Researcher: The target is gliding motility-associated lipoprotein GldH from Prevotellaceae: MPRNSMRNKIATLLLLIITLGMVSCDDKTVYHHYEHVPGYVWEKNDTLTFSIPPVAEEGTYQEQLEMRINGDYPFLSLTMLVDEHILPLGGSHRYAYTCELMDKYGTPLGEGVSYYQYRFDMNELNLNKGDSLVVYIVHNMKRELIPGISDVGLRLRRK

The starting nanobody, numbered sequentially rather than by an antibody scheme, is: QVQLQESGGGLVQPGGSLRLSCAASGRISSRYYMSWFRQAPGKEREFVAVAISYYDDTFYADSVQGRFTVSRDDAKNTVYLQMNSLKPEDTAVYYCAIVDFLDYWEKETYWGQGTQVTVSS

Co-folded model of the target and the binder:
Amino acid sequence: MPRNSMRNKIATLLLLIITLGMVSCDDKTVYHHYEHVPGYVWEKNDTLTFSIPPVAEEGTYQEQLEMRINGDYPFLSLTMLVDEHILPLGGSHRYAYTCELMDKYGTPLGEGVSYYQYRFDMNELNLNKGDSLVVYIVHNMKRELIPGISDVGLRLRRK
Amino acid sequence: QVQLQESGGGLVQPGGSLRLSCAASGRISSRYYMSWFRQAPGKEREFVAVAISYYDDTFYADSVQGRFTVSRDDAKNTVYLQMNSLKPEDTAVYYCAIVDFLDYWEKETYWGQGTQVTVSS
């Protein structure tokens, strides 16, 4: 019985599965990155910067804000100032963005056990081929130091 | 109306250096990009470098990363492009541009007339 033939068929199938999984991973995502918050405390005016490389295709893109928090986060919501730049010629837009992180009972609305993960839709952006995007984010809470935030992420997906 | 004048171009040997200047006159807001582009004969104009005035950040095309540096002198309303380790493929007309931000993605874009850089033995 040719055991090598069975192993080759299994290896080929596993390679196909791995290849299909890699192709089937969110292939419309062109950027997905987290900035770590040192010590899980976000200081006022500590700017998180996201640099998206030039996009390969013209089109409409969905921008998404992501976040990881732990149980030390003490508020129901988080307000941020977001300053977006389309480089090299696209201009900028600066705005306040508020997201809800906990329900009225203080229960995290995110997914997880020890850390809670969030994903929020932000802007839709029209980008030309070769445009890059730089996004600057600071918190806009009434406290200087905001505990319980481990990471803030930005995801850009072609629609 | 903003006007831009590039200077500092010229002939240089491979491996040499040049410093381009872009002097701006007229009114520019506190929020703008200052960019460098280049166009070689028979090719499309391509991005080289950009500086964002508000955050003191700079970004470069892959082909010039590590060799070119953009800097500003706000007192003179001037942006510089320091070009080191020049190669024949850097030969082009170099243009500066300002994107002066208005509100909600609106902007005004201004272009200089260009300065020739030639890298040749």
């Amino acid at each position: 019985m040719p055991r090598n033939s069975m192993r080759n068929k299994i290896a080929t199938l596993l390679l196909l599965i791995i290849t299909l999984g890699m192709v089937s991973c969110d292939d419309k995502t062109v950027y997905h990155h987290y900035e770590h918050v040192p010590g899980y405390v976000w200081e006022k005016n500590d700017t998180l910067t996201f640099s998206i490389p030039p996009v390969a295709e013209e089109g409409t893109y969905q921008e998404q804000l992501e976040m990881r928090i732990n149980g030390d986060y003490p508020f129901l919501s988080l307000t941020m100032l977001v300053d977006e730049h389309i480089l090299p010629l696209g201009g900028s837009h600066r705005y306040a963005y508020t997201c809800e992180l906990m329900d009225k009972y203080g229960t995290p609305l995110g997914e997880g056990v020890s850390y809670y993960q969030y994903r929020f839709d932000m802007n839709e952006l029209n980008l030309n081929k070769g445009d890059s995007l730089v996004v600057y984010i600071v918190h806009n809470m009434k406290r200087e130091l905001i505990p319980g935030i481990s990471d803030v992420g930005l995801r850009l997906r072609r629609k | 109306q903003v006007q831009l004048q590039e200077s500092g171009g010229g002939l240089v040997q491979p491996g040499g250096s040049l410093r381009l200047s872009c002097a701006a006159s007229g009114r520019i807001s506190s929020r703008y990009y200052m960019s460098w582009f280049r166009q070689a004969p028979g090719k499309e104009r391509e991005f080289v470098a950009v500086a964002i005035s508000y955050y003191d950040d700079t970004f470069y095309a892959d082909s010039v990363q590590g060799r070119f540096t953009v800097s500003r002198d706000d007192a003179k309303n001037t942006v510089y492009l320091q070009m080191n380790s020049l190669k024949p493929e850097d030969t082009a007309v170099y243009y500066c541009a300002i994107v002066d931000f208005l509100d909600y993605w609106e902007k005004e874009t201004y272009w200089g007339q260009g300065t020739q850089v030639t890298v040749s033995s």

Modeller: Every structure and outcome here is a computed prediction, not a measurement.

Researcher: What do the binder edits V50F and Y104W do?

Modeller: The pair ranks far worse than the starting design, our reference. Binder Val50 in CDR2 rests against target Leu87, and Tyr104 in CDR3 against target His93. Larger rings may crowd these spots, but the variant has no reliable placement, and neither edit can be singled out.

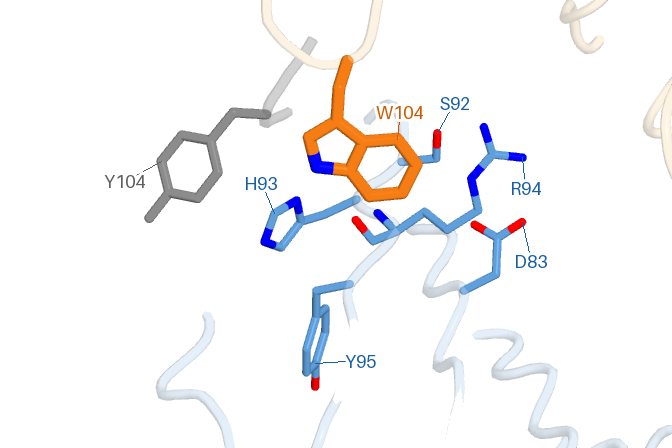
Y104W overlaid on the reference pose near target Ser92, His93 and Arg94, with the old side chain gray, the new orange and the target blue. These views use one predicted model apiece and draw its polar contacts as dashes; the description keeps to bonds found in a majority of the models.

Researcher: And Y33F with F59I?

Modeller: Far worse, with no dependable pose. Binder Tyr33 in CDR1 hydrogen-bonds to the backbone of target Ile86 and Gly91, while Phe59 in CDR2 covers target Leu87 and Val134. Losing either the former's hydroxyl or the latter's ring could be responsible.

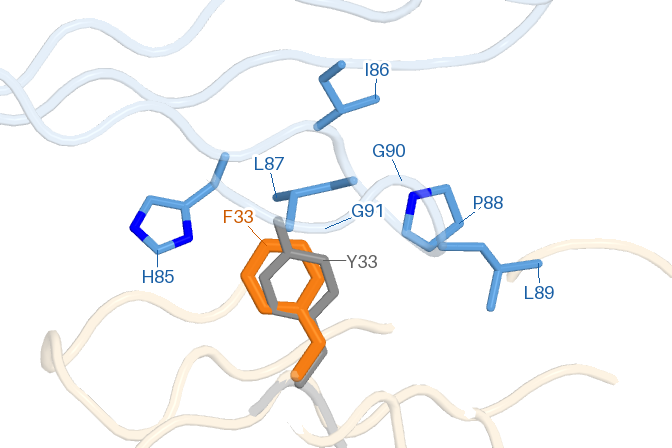
Y33F overlaid on the reference pose beside target His85 through Gly91.

Researcher: What about V99M alone?

Modeller: It ranks far worse. Binder Val99 in CDR3 touches target Leu89. The longer methionine may not fit there, though the resulting complex is too uncertain to show a clash.

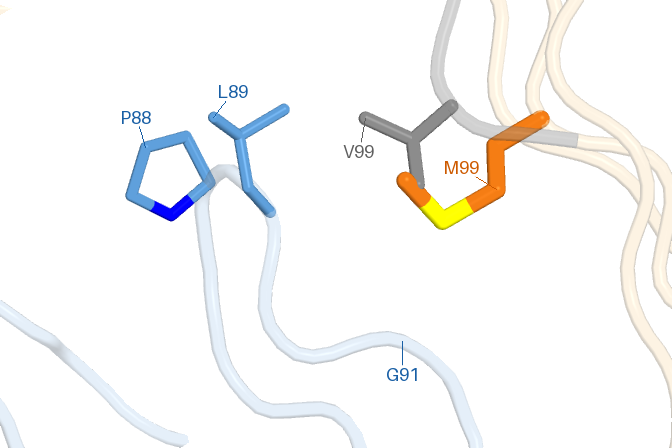
V99M near target Pro88, Leu89 and Gly91.

Researcher: How do V50A and V99A fare?

Modeller: They also rank far worse, leaving the binder's placement unresolved. Alanine presumably falls short of target Leu87 and Leu89, which the valines reach. Together with the larger replacements, this suggests a close hydrophobic fit, although neither alanine is tested alone.

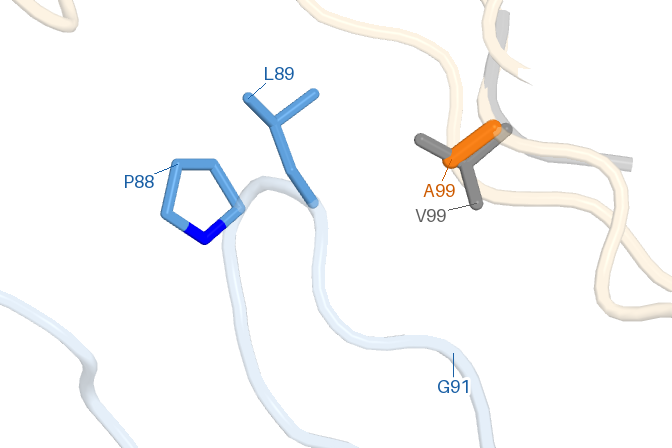
V99A overlaid on the reference pose near target Pro88, Leu89 and Gly91.

Researcher: What happens with Y104L?

Modeller: The design ranks far worse. Leucine removes the aromatic ring lying against target His93, but without a trustworthy pose, the contacts cannot establish that as the cause.

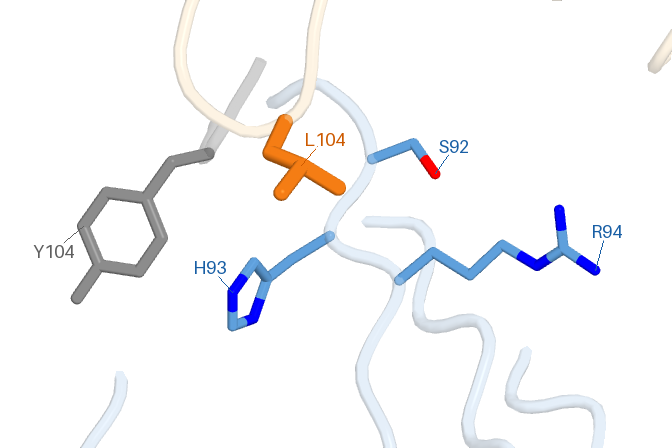
Y104L beside target Ser92, His93 and Arg94.

Researcher: And S35L, in CDR1?

Modeller: Far worse again. Binder Ser35 only grazes target Pro88, and with leucine no clear arrangement emerges. There may be room for only a small side chain.

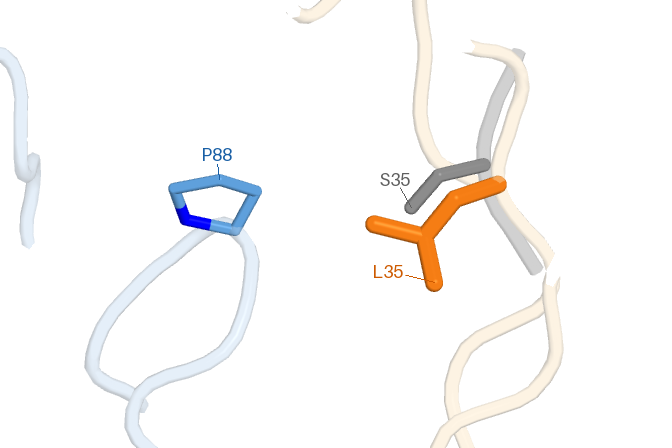
S35L next to target Pro88.

Researcher: What comes of Y55H with Y104F?

Modeller: This trial ranks far worse. In CDR2, binder His55 keeps tyrosine's hydrogen bond to target Asp83 and contact with Tyr136, but loses its packing against Asp83 and His85. Binder Phe104 reaches beyond target His93 to Arg94 and Tyr95. Elsewhere, new hydrogen bonds form, while binder Tyr33, Ile52 and Trp105 each lose some packing. The losses may outweigh the gains, but each edit's share is unknown.

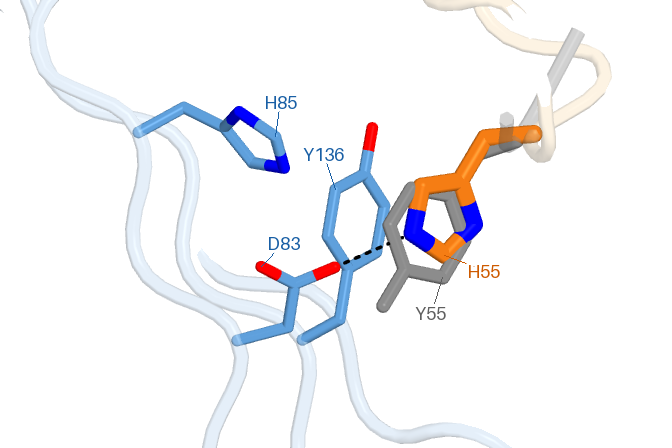
Y55H among target Asp83, His85 and Tyr136.

Researcher: Where does I52S land?

Modeller: It ranks far worse, so the starting design remains the reference. Binder Ile52 in CDR2 nestles among target His85, Leu87 and Tyr136. Small, polar serine probably leaves that patch unfilled, though the variant cannot be placed reliably.

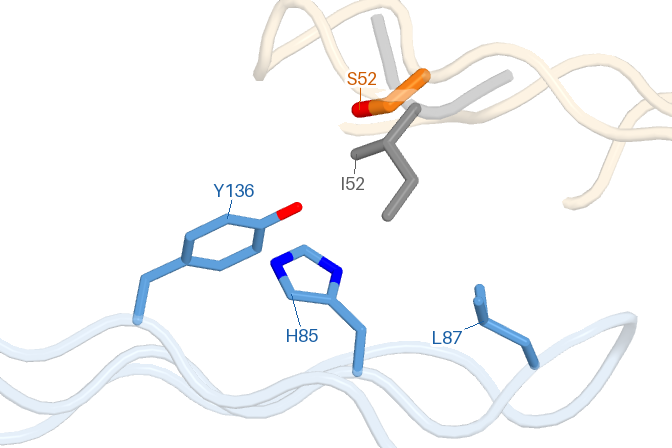
I52S overlaid on the reference pose by target His85, Leu87 and Tyr136.

Researcher: And Y33S?

Modeller: That ranks better and becomes the reference. Binder Ser33 merely brushes target Pro88, giving up tyrosine's broad packing and backbone hydrogen bonds, while binder Lys107 gains contact with target Leu89. These contacts do not readily explain the improvement.

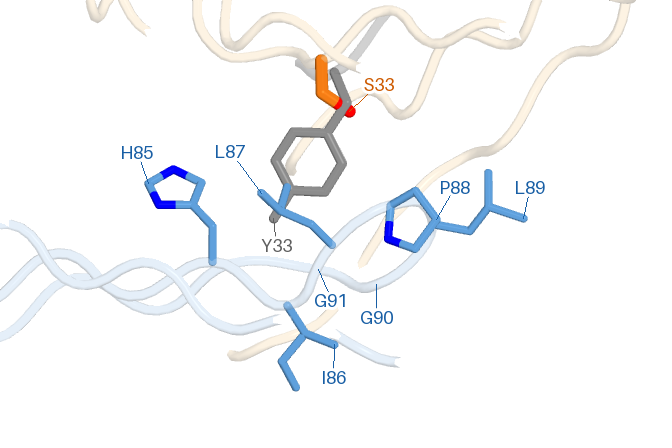
Y33S beside target His85 through Gly91.

Researcher: What do Y54H and F101L do from there?

Modeller: Together they rank better, and both carry forward. Neither residue at binder position 54, in CDR2, steadily touches the target. In CDR3, Leu101 keeps phenylalanine's contact with target Gly91 and Ser92 but not His85, which binder Tyr55 also leaves. Leucine may sit more comfortably on that strand, but neither edit is isolated.

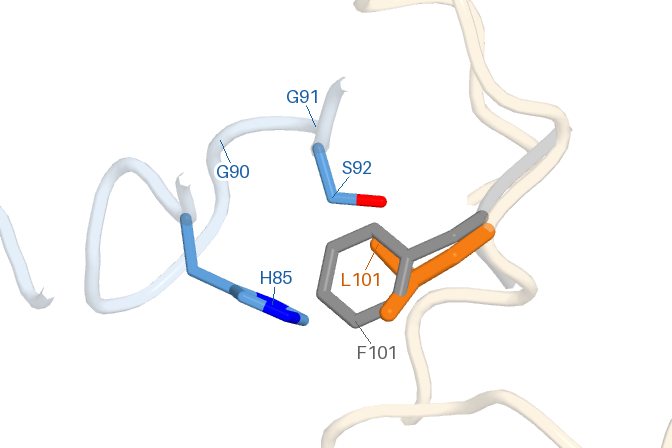
F101L near target His85, Gly91 and Ser92.

Researcher: How about S33R with L101G?

Modeller: The combination ranks worse. Unlike serine, binder Arg33 lies against target Leu87 and hydrogen-bonds to His85 and the backbone of Ile86, Pro88 and Gly90. However, binder Gly101 hardly reaches target Ser92, binder Ile52 leaves target His85 and Leu87, and binder Asp103 loses its hydrogen bond to target His93. The new bonds apparently do not compensate.

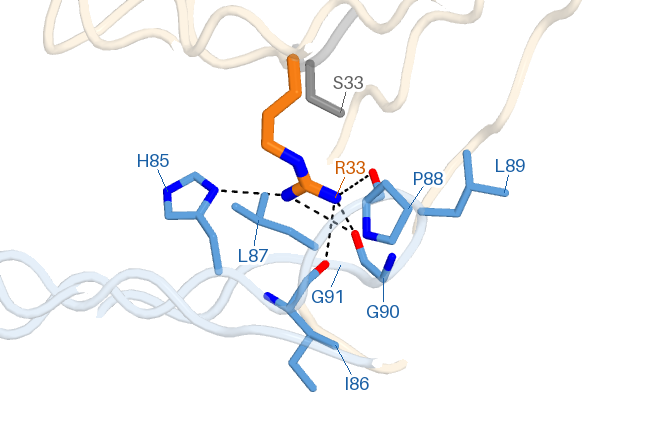
S33R beside target His85 through Gly91.

Researcher: And S33R with H54I?

Modeller: It ranks about the same, so the reference stays. Binder Arg33 makes those same bonds and Ile52 loses the same packing, while Ile54, like histidine, finds no steady partner. This hints that losing leucine's side chain at 101 is costly in the previous trial, though position 54 differs too.

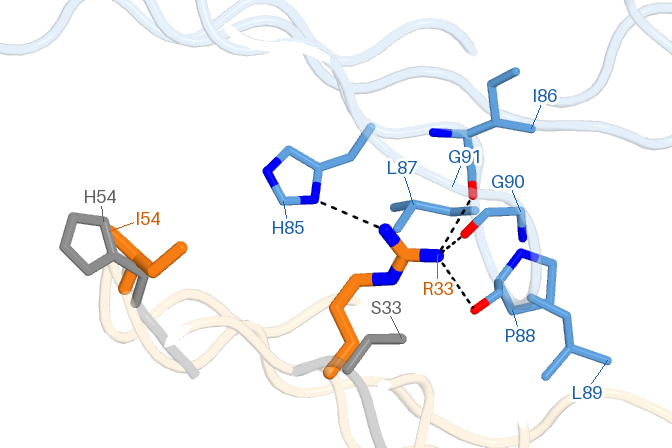
S33R and H54I, with target His85 through Gly91.

Researcher: What about Y55H and W105T?

Modeller: They rank far worse, with no convincing placement. Binder Trp105 in CDR3 spreads across target Glu84, Ile86, Gly91, Ser92, His93 and Leu125, and pairs its backbone with that of Ser92. Threonine is unlikely to cover that surface. Still, the other edit replaces the tyrosine facing target Asp83 and Tyr136, so the blame cannot be assigned.

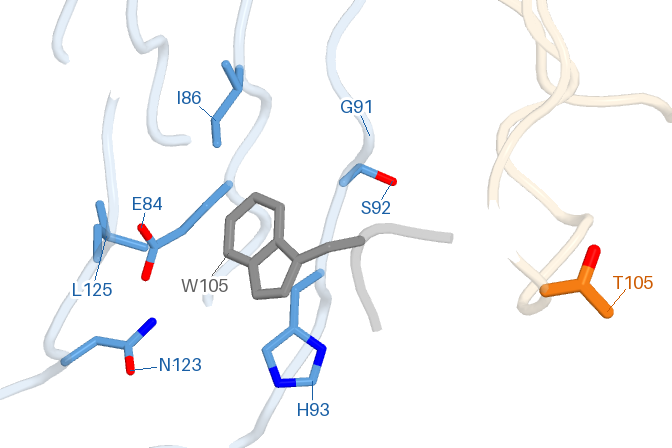
W105T overlaid on the reference pose near target Glu84, Ile86, His93 and Leu125.

Researcher: How do S33Y and Y104S compare?

Modeller: The pair ranks better and gives a new reference. Restored binder Tyr33 lies along target His85 through Pro88 and again bonds to the backbone of Ile86 and Gly91. Binder Ser104 gives up contact with target His93 but keeps a backbone hydrogen bond to Ser92, which needs no ring. Binder His54 now hydrogen-bonds to target His85, and binder Tyr55 touches it again. Since removing Tyr33 helps in the starting design, its value may depend on its neighbours, or the gain may come from Y104S.

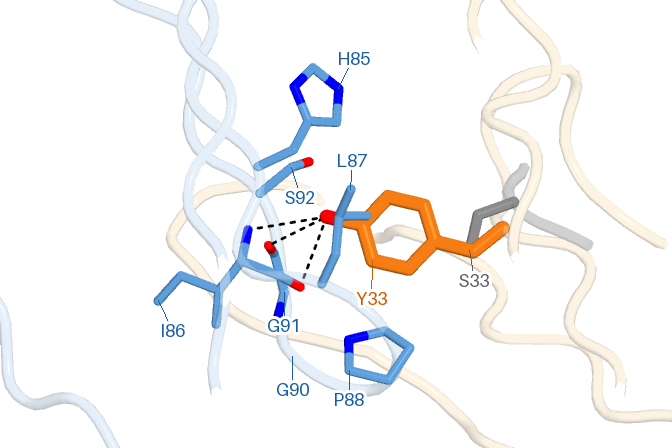
S33Y near target His85, Ile86, Pro88 and Gly91.

Researcher: And H54G with S104N?

Modeller: The ranking is essentially unchanged, and neither is kept. Binder Asn104 preserves the backbone bond to target Ser92. Binder positions 54 and 55 both lose contact with target His85, but binder Tyr33 picks up a hydrogen bond to it, perhaps compensating.

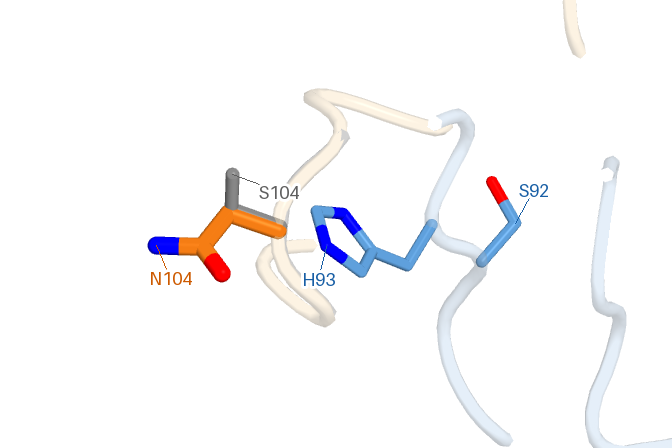
S104N beside target Ser92 and His93.

Researcher: What do Y33F and Y55L give?

Modeller: A design that ranks far worse, with an uncertain pose. Binder Phe33 lacks the hydroxyl for bonding to the target backbone, and Leu55 has neither tyrosine's ring nor its means of bonding to target Asp83. Either could matter, although serine's earlier success shows that the Tyr33 bonds are not always needed.

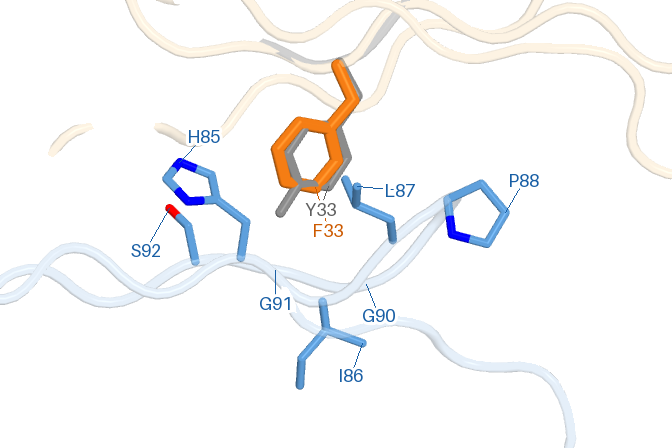
Y33F overlaid on the reference pose near target His85, Ile86, Pro88 and Gly91.

Researcher: And Y33R with Y55V?

Modeller: Worse than the reference. Binder Arg33 replaces tyrosine's contacts with the same network arginine forms in earlier trials. Binder Val55 retains only target Tyr136, while binder His54 takes over bonding to target Asp83. Binder Val50 and Ile52 both lose target Leu87, suggesting that arginine's hydrogen bonds come at the expense of hydrophobic packing.

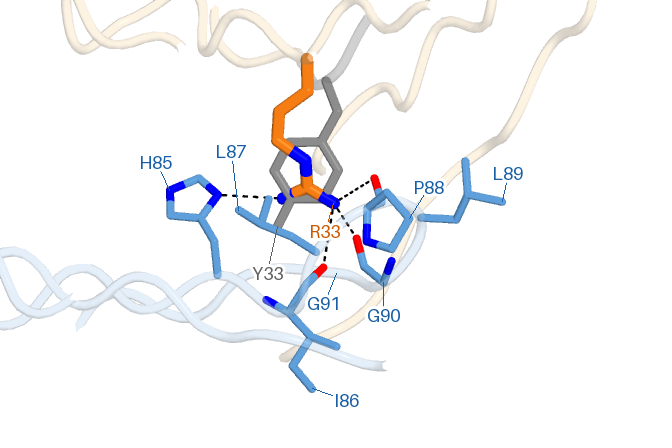
Y33R beside target His85 through Gly91.

Researcher: Which design is best overall?

Modeller: The one carrying Y54H, F101L and Y104S, which ranks far better than the start and has a confidently predicted interface: QVQLQESGGGLVQPGGSLRLSCAASGRISSRYYMSWFRQAPGKEREFVAVAISHYDDTFYADSVQGRFTVSRDDAKNTVYLQMNSLKPEDTAVYYCAIVDLLDSWEKETYWGQGTQVTVSS

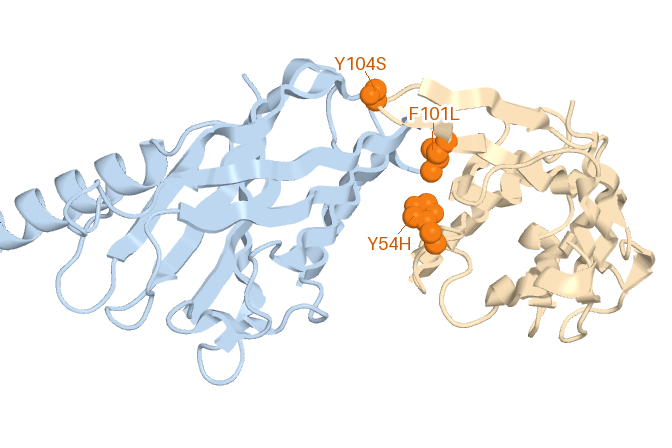
The final complex, with the target pale blue, the binder pale orange and the Y54H, F101L and Y104S side chains as orange spheres.

Researcher: So what does this target want from a binder?

Modeller: The predictions favor a snug hydrophobic cradle around target Leu87, Pro88 and Leu89, formed by binder Val50, Ile52, Phe59 and Val99 with framework Phe37, Phe47 and Trp111, and a small Ser35 alongside. Flanking it, binder Tyr55 offers a ring and hydroxyl to target Asp83, His85 and Tyr136, binder Arg31 forms a salt bridge with target Asp83, and binder Trp105 covers the neighbouring strands.

On the binder, leucine appears to suit position 101, small polar residues can serve at 104, where the backbone does the bonding, and 54 seems tolerant. Position 33 takes tyrosine or serine depending on context, whereas designs with phenylalanine rank far worse and those with arginine never improve. The predictions discourage resizing the valines, enlarging Ser35, putting serine at 52, or replacing Tyr55 or Trp105, though several of those warnings rest on paired edits. Extra hydrogen bonds are no dependable substitute for packing.